Changing a nanobody against the flagellar brake protein YcgR

The starting design is a 121-residue nanobody that finds no convincing seat on its target, YcgR from Thauera aminoaromatica. All structures and outcomes here are computed predictions, untested by experiment.

Target sequence: MAELSTPSPASPAPLDGGRGDELEKFTLRGARQILQLLQDLITHRGLITAHTGGGHSFMTAVLKVDEERGRVVLDPSPDPQANRRALAAPRLTCVTQLDGIRIQFPLVGLGEGQDKGRPALFAPLPAEMLRLQRREFYRLQVPLAHELSCLLKAEDLARKPVEVSARVIDIGAGGVAVVVPTGAAEFVIGGTLPACRLALPDGEPIELDLEVRNLNRQTQRNGTEQLRVGLRFAALPRAADTRIQRYIFKTERALNAKARGGL

Starting nanobody: QVQLVESGGGMVQPGGSLRLSCAASGFTFSTYIMSWVRRAPGKGPEWVSTISPLGGSTSYADSVKGRFTISRDNAKNTLYLQMNSLKPEDTALYYCARDLDYWDSGTFDIWGQGTQVTVSS

Backbone model:
């Protein structure tokens, strides 16, 4: 049966780093494969989010691949500060999605200049490109009614242990995103939160180690500030993975049944 | 379906200014390169200006550099051409065109019907 999940990701955040060895089999490293994928992005007019680090990003597109000079040509931002930030960054993490296929690739050595009198950004061809089908990057948006939570064992600003019960807002094969009140704990990208507890509806909470992958500030309607924390599962046991996949599948089926007007 | 509709043309004296607009519909405007092309009486089409999908790169024909400014508002699906210091030679029917290839500005697949600009004393 074809999967019924058609929602695209709302935000093209990187599938970075903490999934590196899990993603290796989806990583293209052949020069011809990389050139073809870049050319497909041009043909399909893929818009790209280029992440410069520190939570900053800008929109761009691949305008041209110069195979003879071994470089890509990118659309500069109309915002000069975004361009300065991109040029100062040691690497860009470029993320895009075409027709359910997620594409992610690094660019290093970004420069600015002109190409036949037109302003452009330039970089050497990427050494690798990640190409994923939907099931390989999918994140279920958790219905509010499910009230999924994760007990985080973190530290406060004074580096003292603190437990924070965080609402899970999305969940996938490799991790969760949660929200916490700003200031509830100090989170460091790359930091590990050991022995956290993920509460799923179908049994006892799952004990797992989490790694902080991204942080985004949000303001609620009532003026309360929250922090969205992207968390990667470390060393997920098979039984835990099975429960997570079962939850995702069951929830998607229930949501699709409601979309068809109930039964 | 796919449509480009130009507006803002008219009659103006030499040295005057006009702002042309092009309303796009039926396609994802922000992913396309856009160009202005003009056709003077008795002449073939002449490329005027091109803008990249996100607006970060612009280019102009030598005959209009420093006088014309192309811009776009992707939230409103609208392309603009600000024309200053107009000359009689700028008299033409001005077209908005969807450009398929950033490098080859002669590869347009969709055109509007044009808006007339007349510069005369």
């Amino acid at each position: 049966m074809a999967e019924l999940s058609t929602p695209s990701p709302a935000s093209p955040a990187p599938l970075d780093g903490g999934r590196g060895d899990e993603l290796e089999k989806f990583t293209l490293r052949g020069a011809r494969q990389i050139l073809q994928l870049l050319q497909d992005l041009i043909t399909h007019r893929g818009l790209i989010t280029a992440h410069t680090g520190g939570g900053h990003s800008f929109m761009t597109a691949v305008l041209k691949v110069d195979e003879e000079r071994g470089r890509v040509v990118l659309d500069p931002s109309p915002d000069p500060q975004a361009n300065r930030r991109a040029l100062a960054a040691p690497r860009l993490t470029c993320v895009t999605q075409l027709d359910g296929i997620r594409i992610q690739f690094p660019l290093v050595g970004l420069g600015e200049g002109q190409d036949k009198g037109r302003p452009a950004l330039f970089a050497p061809l990427p050494a690798e490109m990640l190409r994923l089908q939907r099931r390989e990057f999918y994140r279920l948006q958790v219905p509010l009614a499910h009230e999924l939570s994760c007990l985080l064992k973190a530290e406060d600003l004074a580096r003292k242990p603190v437990e924070v019960s965080a609402r899970v807002i999305d969940i996938g094969a490799g991790g969760v995103a949660v929200v916490v009140p700003t200031g509830a704990a100090e989170f460091v990208i790359g930091g590990t939160l050991p022995a956290c507890r993920l509460a799923l509806p179908d049994g006892e909470p799952i004990e797992l180690d989490l790694e902080v992958r991204n942080l985004n500030r949000q303001t609620q309607r009532n003026g309360t500030e929250q922090l969205r924390v992207g968390l990667r599962f470390a060393a997920l046991p098979r039984a835990a993975d099975t429960r997570i996949q079962r939850y995702i599948f069951k929830t998607e089926r229930a949501l699709n049944a409601k979309a068809r007007g109930g039964l | 379906q796919v449509q480009l509709v130009e507006s803002g043309g008219g009659m103006v004296q030499p040295g005057g200014s006009l702002r042309l607009s092009c309303a796009a519909s039926g396609f994802t405007f922000s992913t396309y390169i856009m160009s202005w092309v003009r056709r003077a009486p008795g002449k073939g089409p002449e490329w005027v200006s091109t803008i990249s999908p996100l607006g970060g790169s612009t280019s102009y024909a030598d005959s209009v550099k420093g006088r014309f400014t192309i811009s776009r508002d992707n939230a409103k699906n609208t392309l603009y051409l600000q024309m200053n210091s107009l000359k009689p030679e700028d008299t033409a029917l001005y077209y908005c065109a969807r450009d398929l290839d950033y490098w080859d500005s002669g590869t347009f697949d969709i055109w509007g019907q044009g808006t007339q600009v007349t510069v005369s004393s």

Each round alters the template, meaning the best design so far. Changes are always in the binder, and target residues are labelled as YcgR's.

Round 1 makes Ser52→Lys and Gly56→Arg in CDR2 and Trp103→His in CDR3, which appear to leave predicted binding no better or worse. Neither design has a reliable placement, so there are no contacts to interpret. The start remains the template.

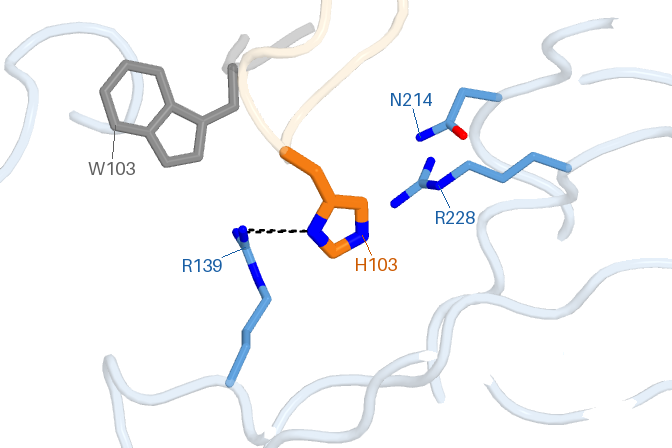
Trp103→His near YcgR's Arg139, Asn214 and Arg228, with the old binder laid onto the new pose (old side chain gray, new orange, target blue). These views use one predicted model apiece and draw its polar contacts as dashes; a bond that most other predictions lack is treated as absent in the text.

Round 2 tries Tyr32→Ala, Pro53→Arg and Trp103→Gln, one per CDR, and predicted binding is on par with the template. The binder still has no settled position, and the changes are dropped.

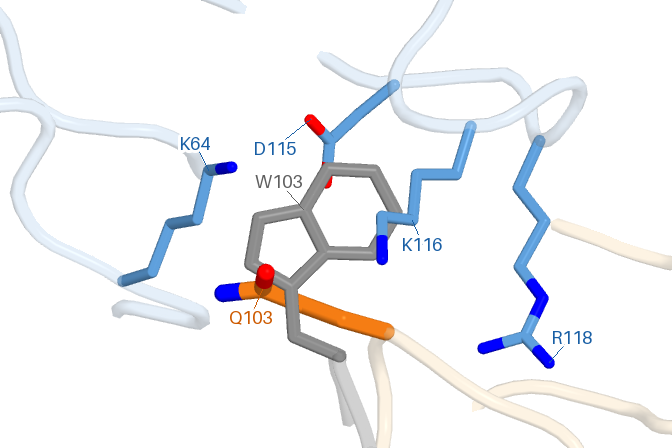
Trp103→Gln with YcgR's Lys64, Asp115, Lys116 and Arg118.

Round 3 combines Ser30→Arg, Ile33→Ala, Thr50→Tyr and Thr107→Arg, and this sequence is predicted to bind far more tightly. A definite pose emerges, with Arg30 in CDR1 against YcgR's Leu47 and Tyr50 in CDR2 against YcgR's Arg118. Aromatic rings suit arginine's flat charged end, and Ala33, which makes no lasting contact, may free up room. Arg107 in CDR3 sits near that same arginine, a potential repulsion. No single change can take the credit, and all four enter the template.

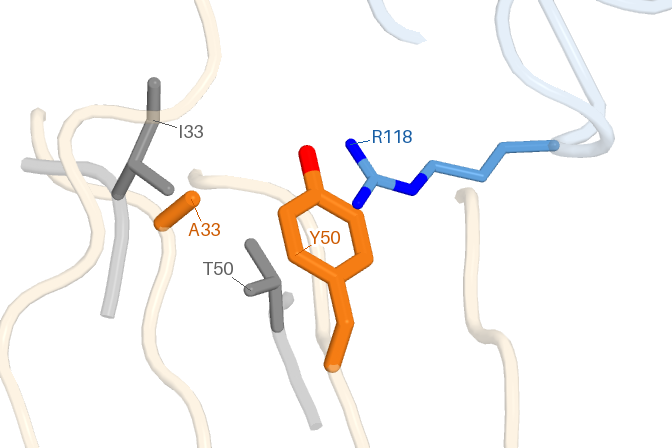
Thr50→Tyr and Ile33→Ala with YcgR's Arg118.

Round 4, Arg30→Ser with Ser35→His in CDR1, is likely a wash. Ser30 only grazes YcgR's Leu47, as His35 does YcgR's Arg118. The pose shifts: the binder's Leu100 gains a backbone hydrogen bond to YcgR's Arg45, and its Tyr102 moves from YcgR's Lys64 to Ile42 and Arg45. At YcgR's Arg118, the binder loses both Asp101's salt bridge and Arg107's repulsion. These trades may cancel, and the template stays.

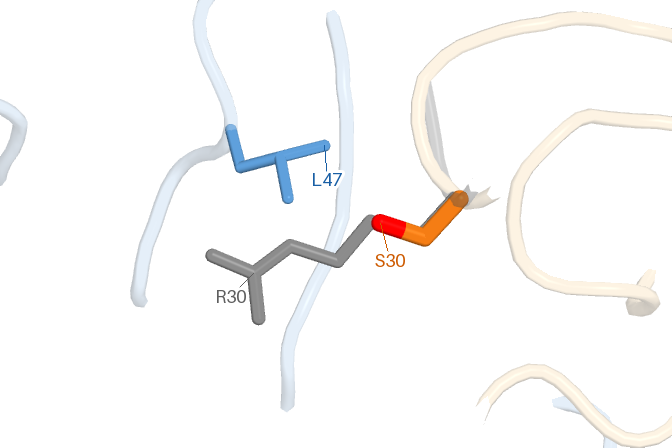
Arg30→Ser beside YcgR's Leu47.

Round 5 gives the binder Gly56→Leu and Trp103→Tyr, and it falls far short of the template in predicted binding. Gly56 had been skimming YcgR's Asp75 to Pro78 loop, and Trp103 brushing YcgR's Ile42 and Arg45; now no dependable pose remains. Leucine may crowd a spot that glycine fits, though the smaller ring at 103 could also matter. Neither is kept.

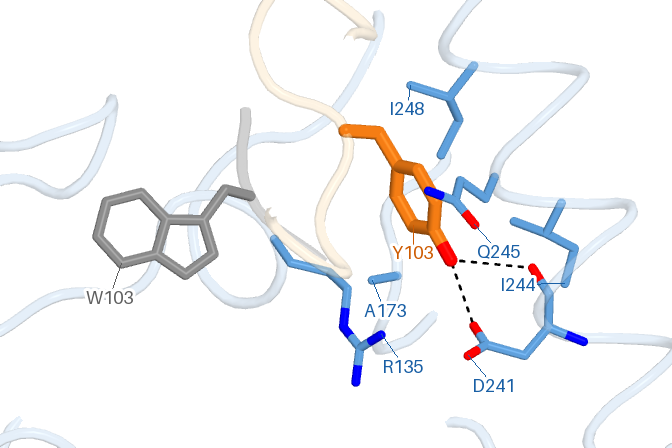
Trp103→Tyr near YcgR's Arg135, Asp241 and Ile244, with the old binder laid onto the new pose.

Round 6 pairs Arg30→Ser with Tyr50→Phe, which appears to leave modelled binding about the same. Phe50 still rests on YcgR's Arg118, suggesting that the ring matters more than the hydroxyl. Ser30 again gives up most of the contact with YcgR's Leu47, and CDR3 trades contacts much as in round 4. The template is unchanged.

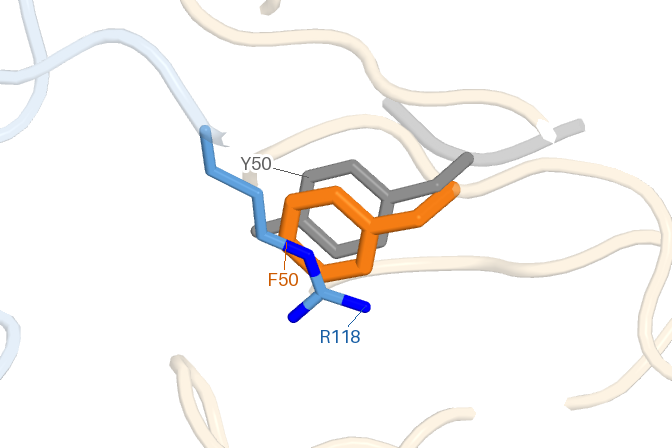
Tyr50→Phe beside YcgR's Arg118.

Round 7 brings Arg30→Ser, Ser52→Ala and Ser59→Asp, and the sequence is predicted to bind far more loosely. In the template's CDR2, Ser52 hydrogen-bonds to YcgR's Asp75 and Ser59 just reaches YcgR's Arg118. The variant cannot be placed reliably and is discarded. Since Ser30 has been tolerated twice, suspicion falls on CDR2, where alanine has no hydroxyl to offer the target's carboxylate.

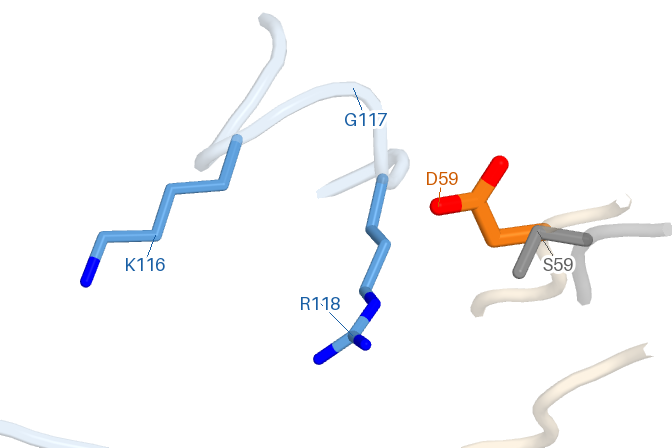
Ser59→Asp with YcgR's Lys116, Gly117 and Arg118.

Round 8, with Thr28→Asp, Arg30→Ser, Ser59→Asp and Tyr102→Leu, is likely an improvement. Asp59 turns a glancing contact with YcgR's Arg118 into a salt bridge. Tyr102 had lain against YcgR's Leu63, Lys64 and Asp115, hydrogen-bonding to the last; Leu102 instead settles on YcgR's Ile42 and Leu63, a good hydrophobic match. Asp28 makes no lasting contact, and Ser30 very little.

Elsewhere, the binder's Gly56 and Leu100 gain backbone hydrogen bonds to YcgR's Asp75 and Arg45 respectively, while its Asp101 salt bridge and Arg107 repulsion disappear. All four changes join the template and share the credit. Two were also in round 7, which points to Ser52→Ala as the problem there.

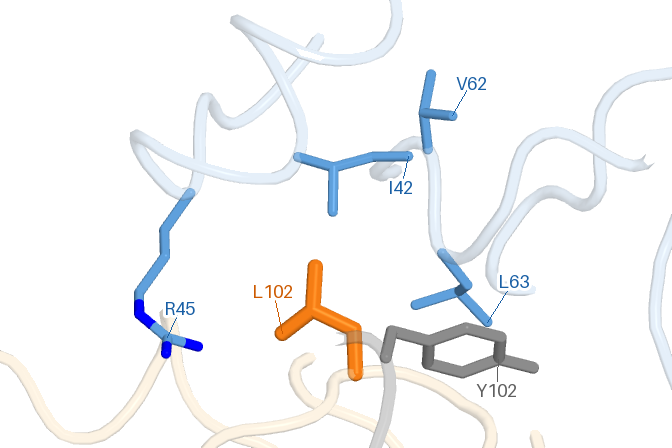
Tyr102→Leu among YcgR's Ile42, Arg45, Val62 and Leu63, with the old binder laid onto the new pose.

Round 9 carries Leu54→Lys alone, and this binder greatly underperforms the template in the prediction. Leu54, in CDR2, nestles against YcgR's Leu47, Met59 and Thr60, with a backbone hydrogen bond to its Asp75. With lysine the binder sits differently, and residue 54 meets YcgR's Leu263 instead. The original, largely nonpolar patch probably cannot accommodate a charge, so leucine stays.

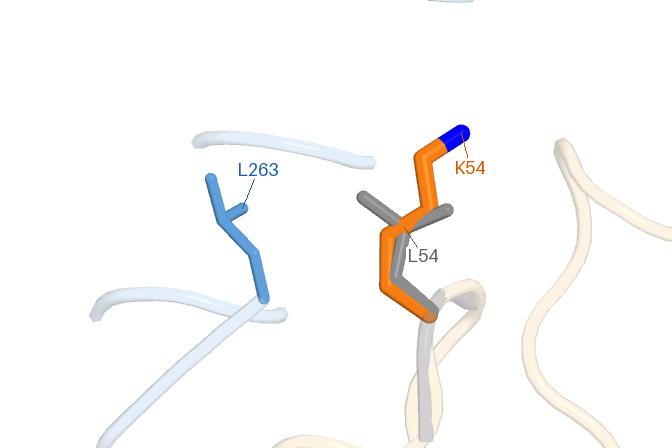
Leu54→Lys beside YcgR's Leu263, with the old binder laid onto the new pose.

Round 10 makes Asp28→Thr and Ala33→Gln in CDR1, which appear to worsen predicted binding. Neither position holds a contact before or after, so the cause is unclear. The binder's Thr31 gains a backbone hydrogen bond to YcgR's Arg45 while its Gly56 loses the one to Asp75, perhaps because glutamine nudges the loops. Both changes are dropped.

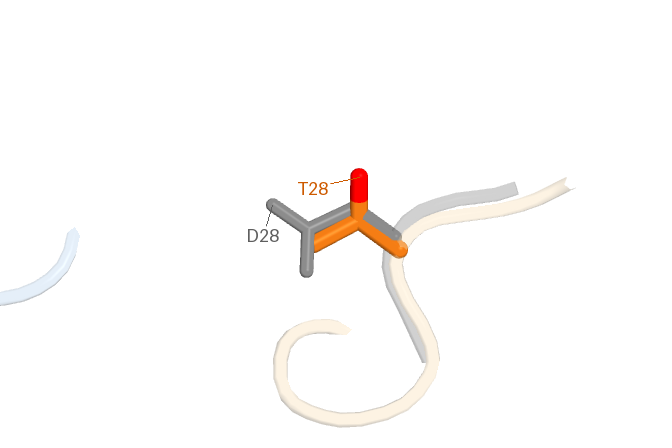
Asp28→Thr, with no YcgR residue close enough to draw.

Round 11 tries Asp28→Thr, Leu100→Ile and Arg107→Lys, and binding is expected to be slightly tighter than the template's. Ile100 keeps the backbone hydrogen bond to YcgR's Arg45, and the other two positions still lack steady partners, so the contacts do not explain the gain. All three go forward. With Thr28 acceptable here, Gln33 becomes the likelier culprit in round 10.

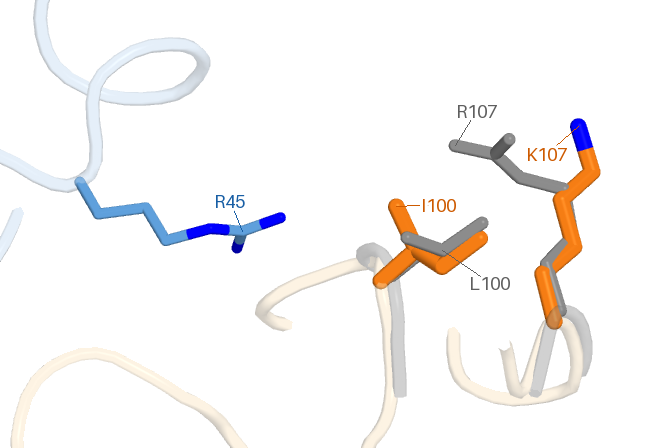
Leu100→Ile and Arg107→Lys with YcgR's Arg45.

Round 12 introduces Ser105→Tyr in CDR3, and the sequence is predicted to bind more loosely. Tyrosine keeps serine's hydrogen bond to YcgR's Arg118 and adds packing there. However, the binder's neighbouring Asp104 abandons its packing and salt bridge with YcgR's Lys64 for a salt bridge with Lys116. The larger ring may cost more in rearrangement than it earns, and serine stays.

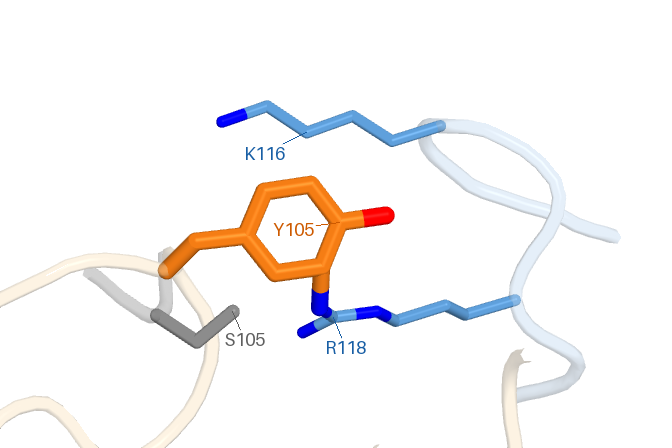
Ser105→Tyr with YcgR's Lys116 and Arg118.

Round 13, Thr58→Ile with the reversions Ile100→Leu and Lys107→Arg, is likely a slight setback. Thr58 in CDR2 brushes YcgR's Arg118 and Pro119, whereas isoleucine brushes only the proline. Contacts at 100 and 107 are unchanged. Undoing part of round 11 could account for the small loss, and the template stands.

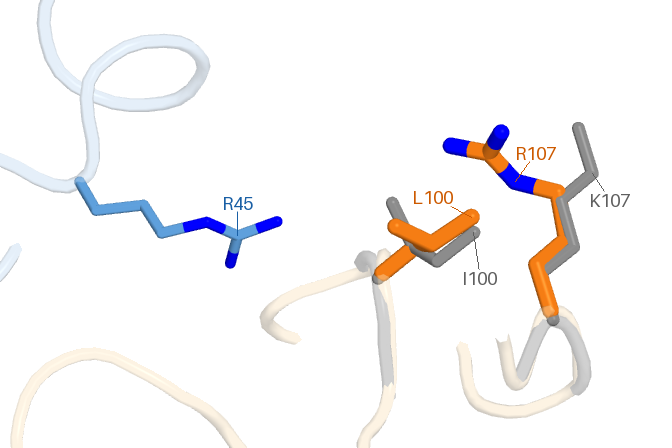
Ile100→Leu and Lys107→Arg with YcgR's Arg45.

Round 14 carries Ala33→Ser, again with Ile100→Leu and Lys107→Arg, and falls far below the template in modelled binding. The binder loses its defined pose. The same reversions accompanied only a slight loss in round 13, so Ser33 is the main suspect. Ala33 has no steady target contact to explain this, though a hydroxyl might disturb packing between the binder's own loops.

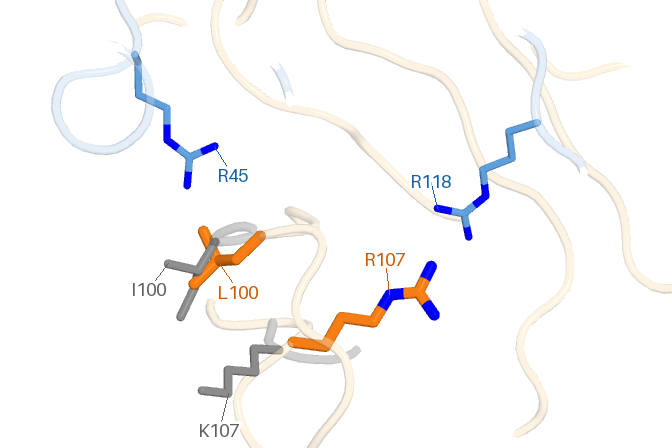
Ile100→Leu and Lys107→Arg with YcgR's Arg45 and Arg118.

The best design is the round 11 template, which has a confidently modelled interface and is predicted to bind far better than the start. Its net changes are Ile33→Ala, Thr50→Tyr, Ser59→Asp, Leu100→Ile, Tyr102→Leu and Thr107→Lys.

Final nanobody: QVQLVESGGGMVQPGGSLRLSCAASGFTFSTYAMSWVRRAPGKGPEWVSYISPLGGSTDYADSVKGRFTISRDNAKNTLYLQMNSLKPEDTALYYCARDIDLWDSGKFDIWGQGTQVTVSS

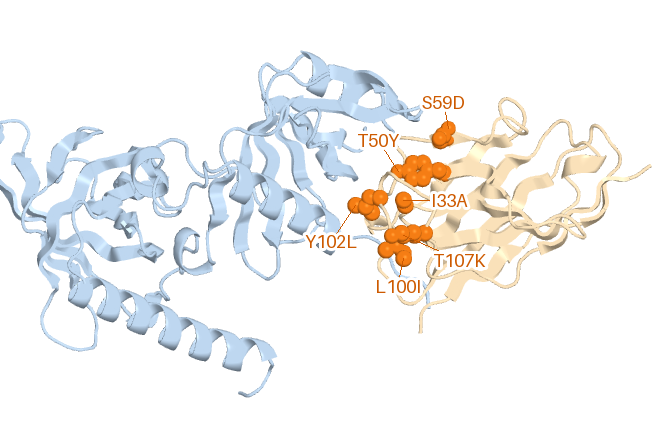
The final complex, with YcgR pale blue, the binder pale orange and side chains that differ from the start as orange spheres.

Against YcgR, the predictions favor an interface carried mainly by CDR2 and CDR3. Around YcgR's Arg118, they favor an aromatic ring at binder position 50, an acid at 59 and a small hydrogen-bonding side chain at 105. YcgR's Asp75 takes hydrogen bonds from the binder's Ser52 and its backbone at 54 and 56. Leucines at binder positions 54 and 102 cover the nonpolar patches, Trp103 spreads across YcgR's Leu63, Val73 and Ala120, and Asp104 pairs with YcgR's Lys64.

In the binder, the predictions argue against lysine at 54 and tyrosine at 105. Less certainly, since those changes came in groups, they also disfavor removing the hydroxyl at 52, adding bulk at 56, shrinking Trp103, or making Ala33 larger or more polar.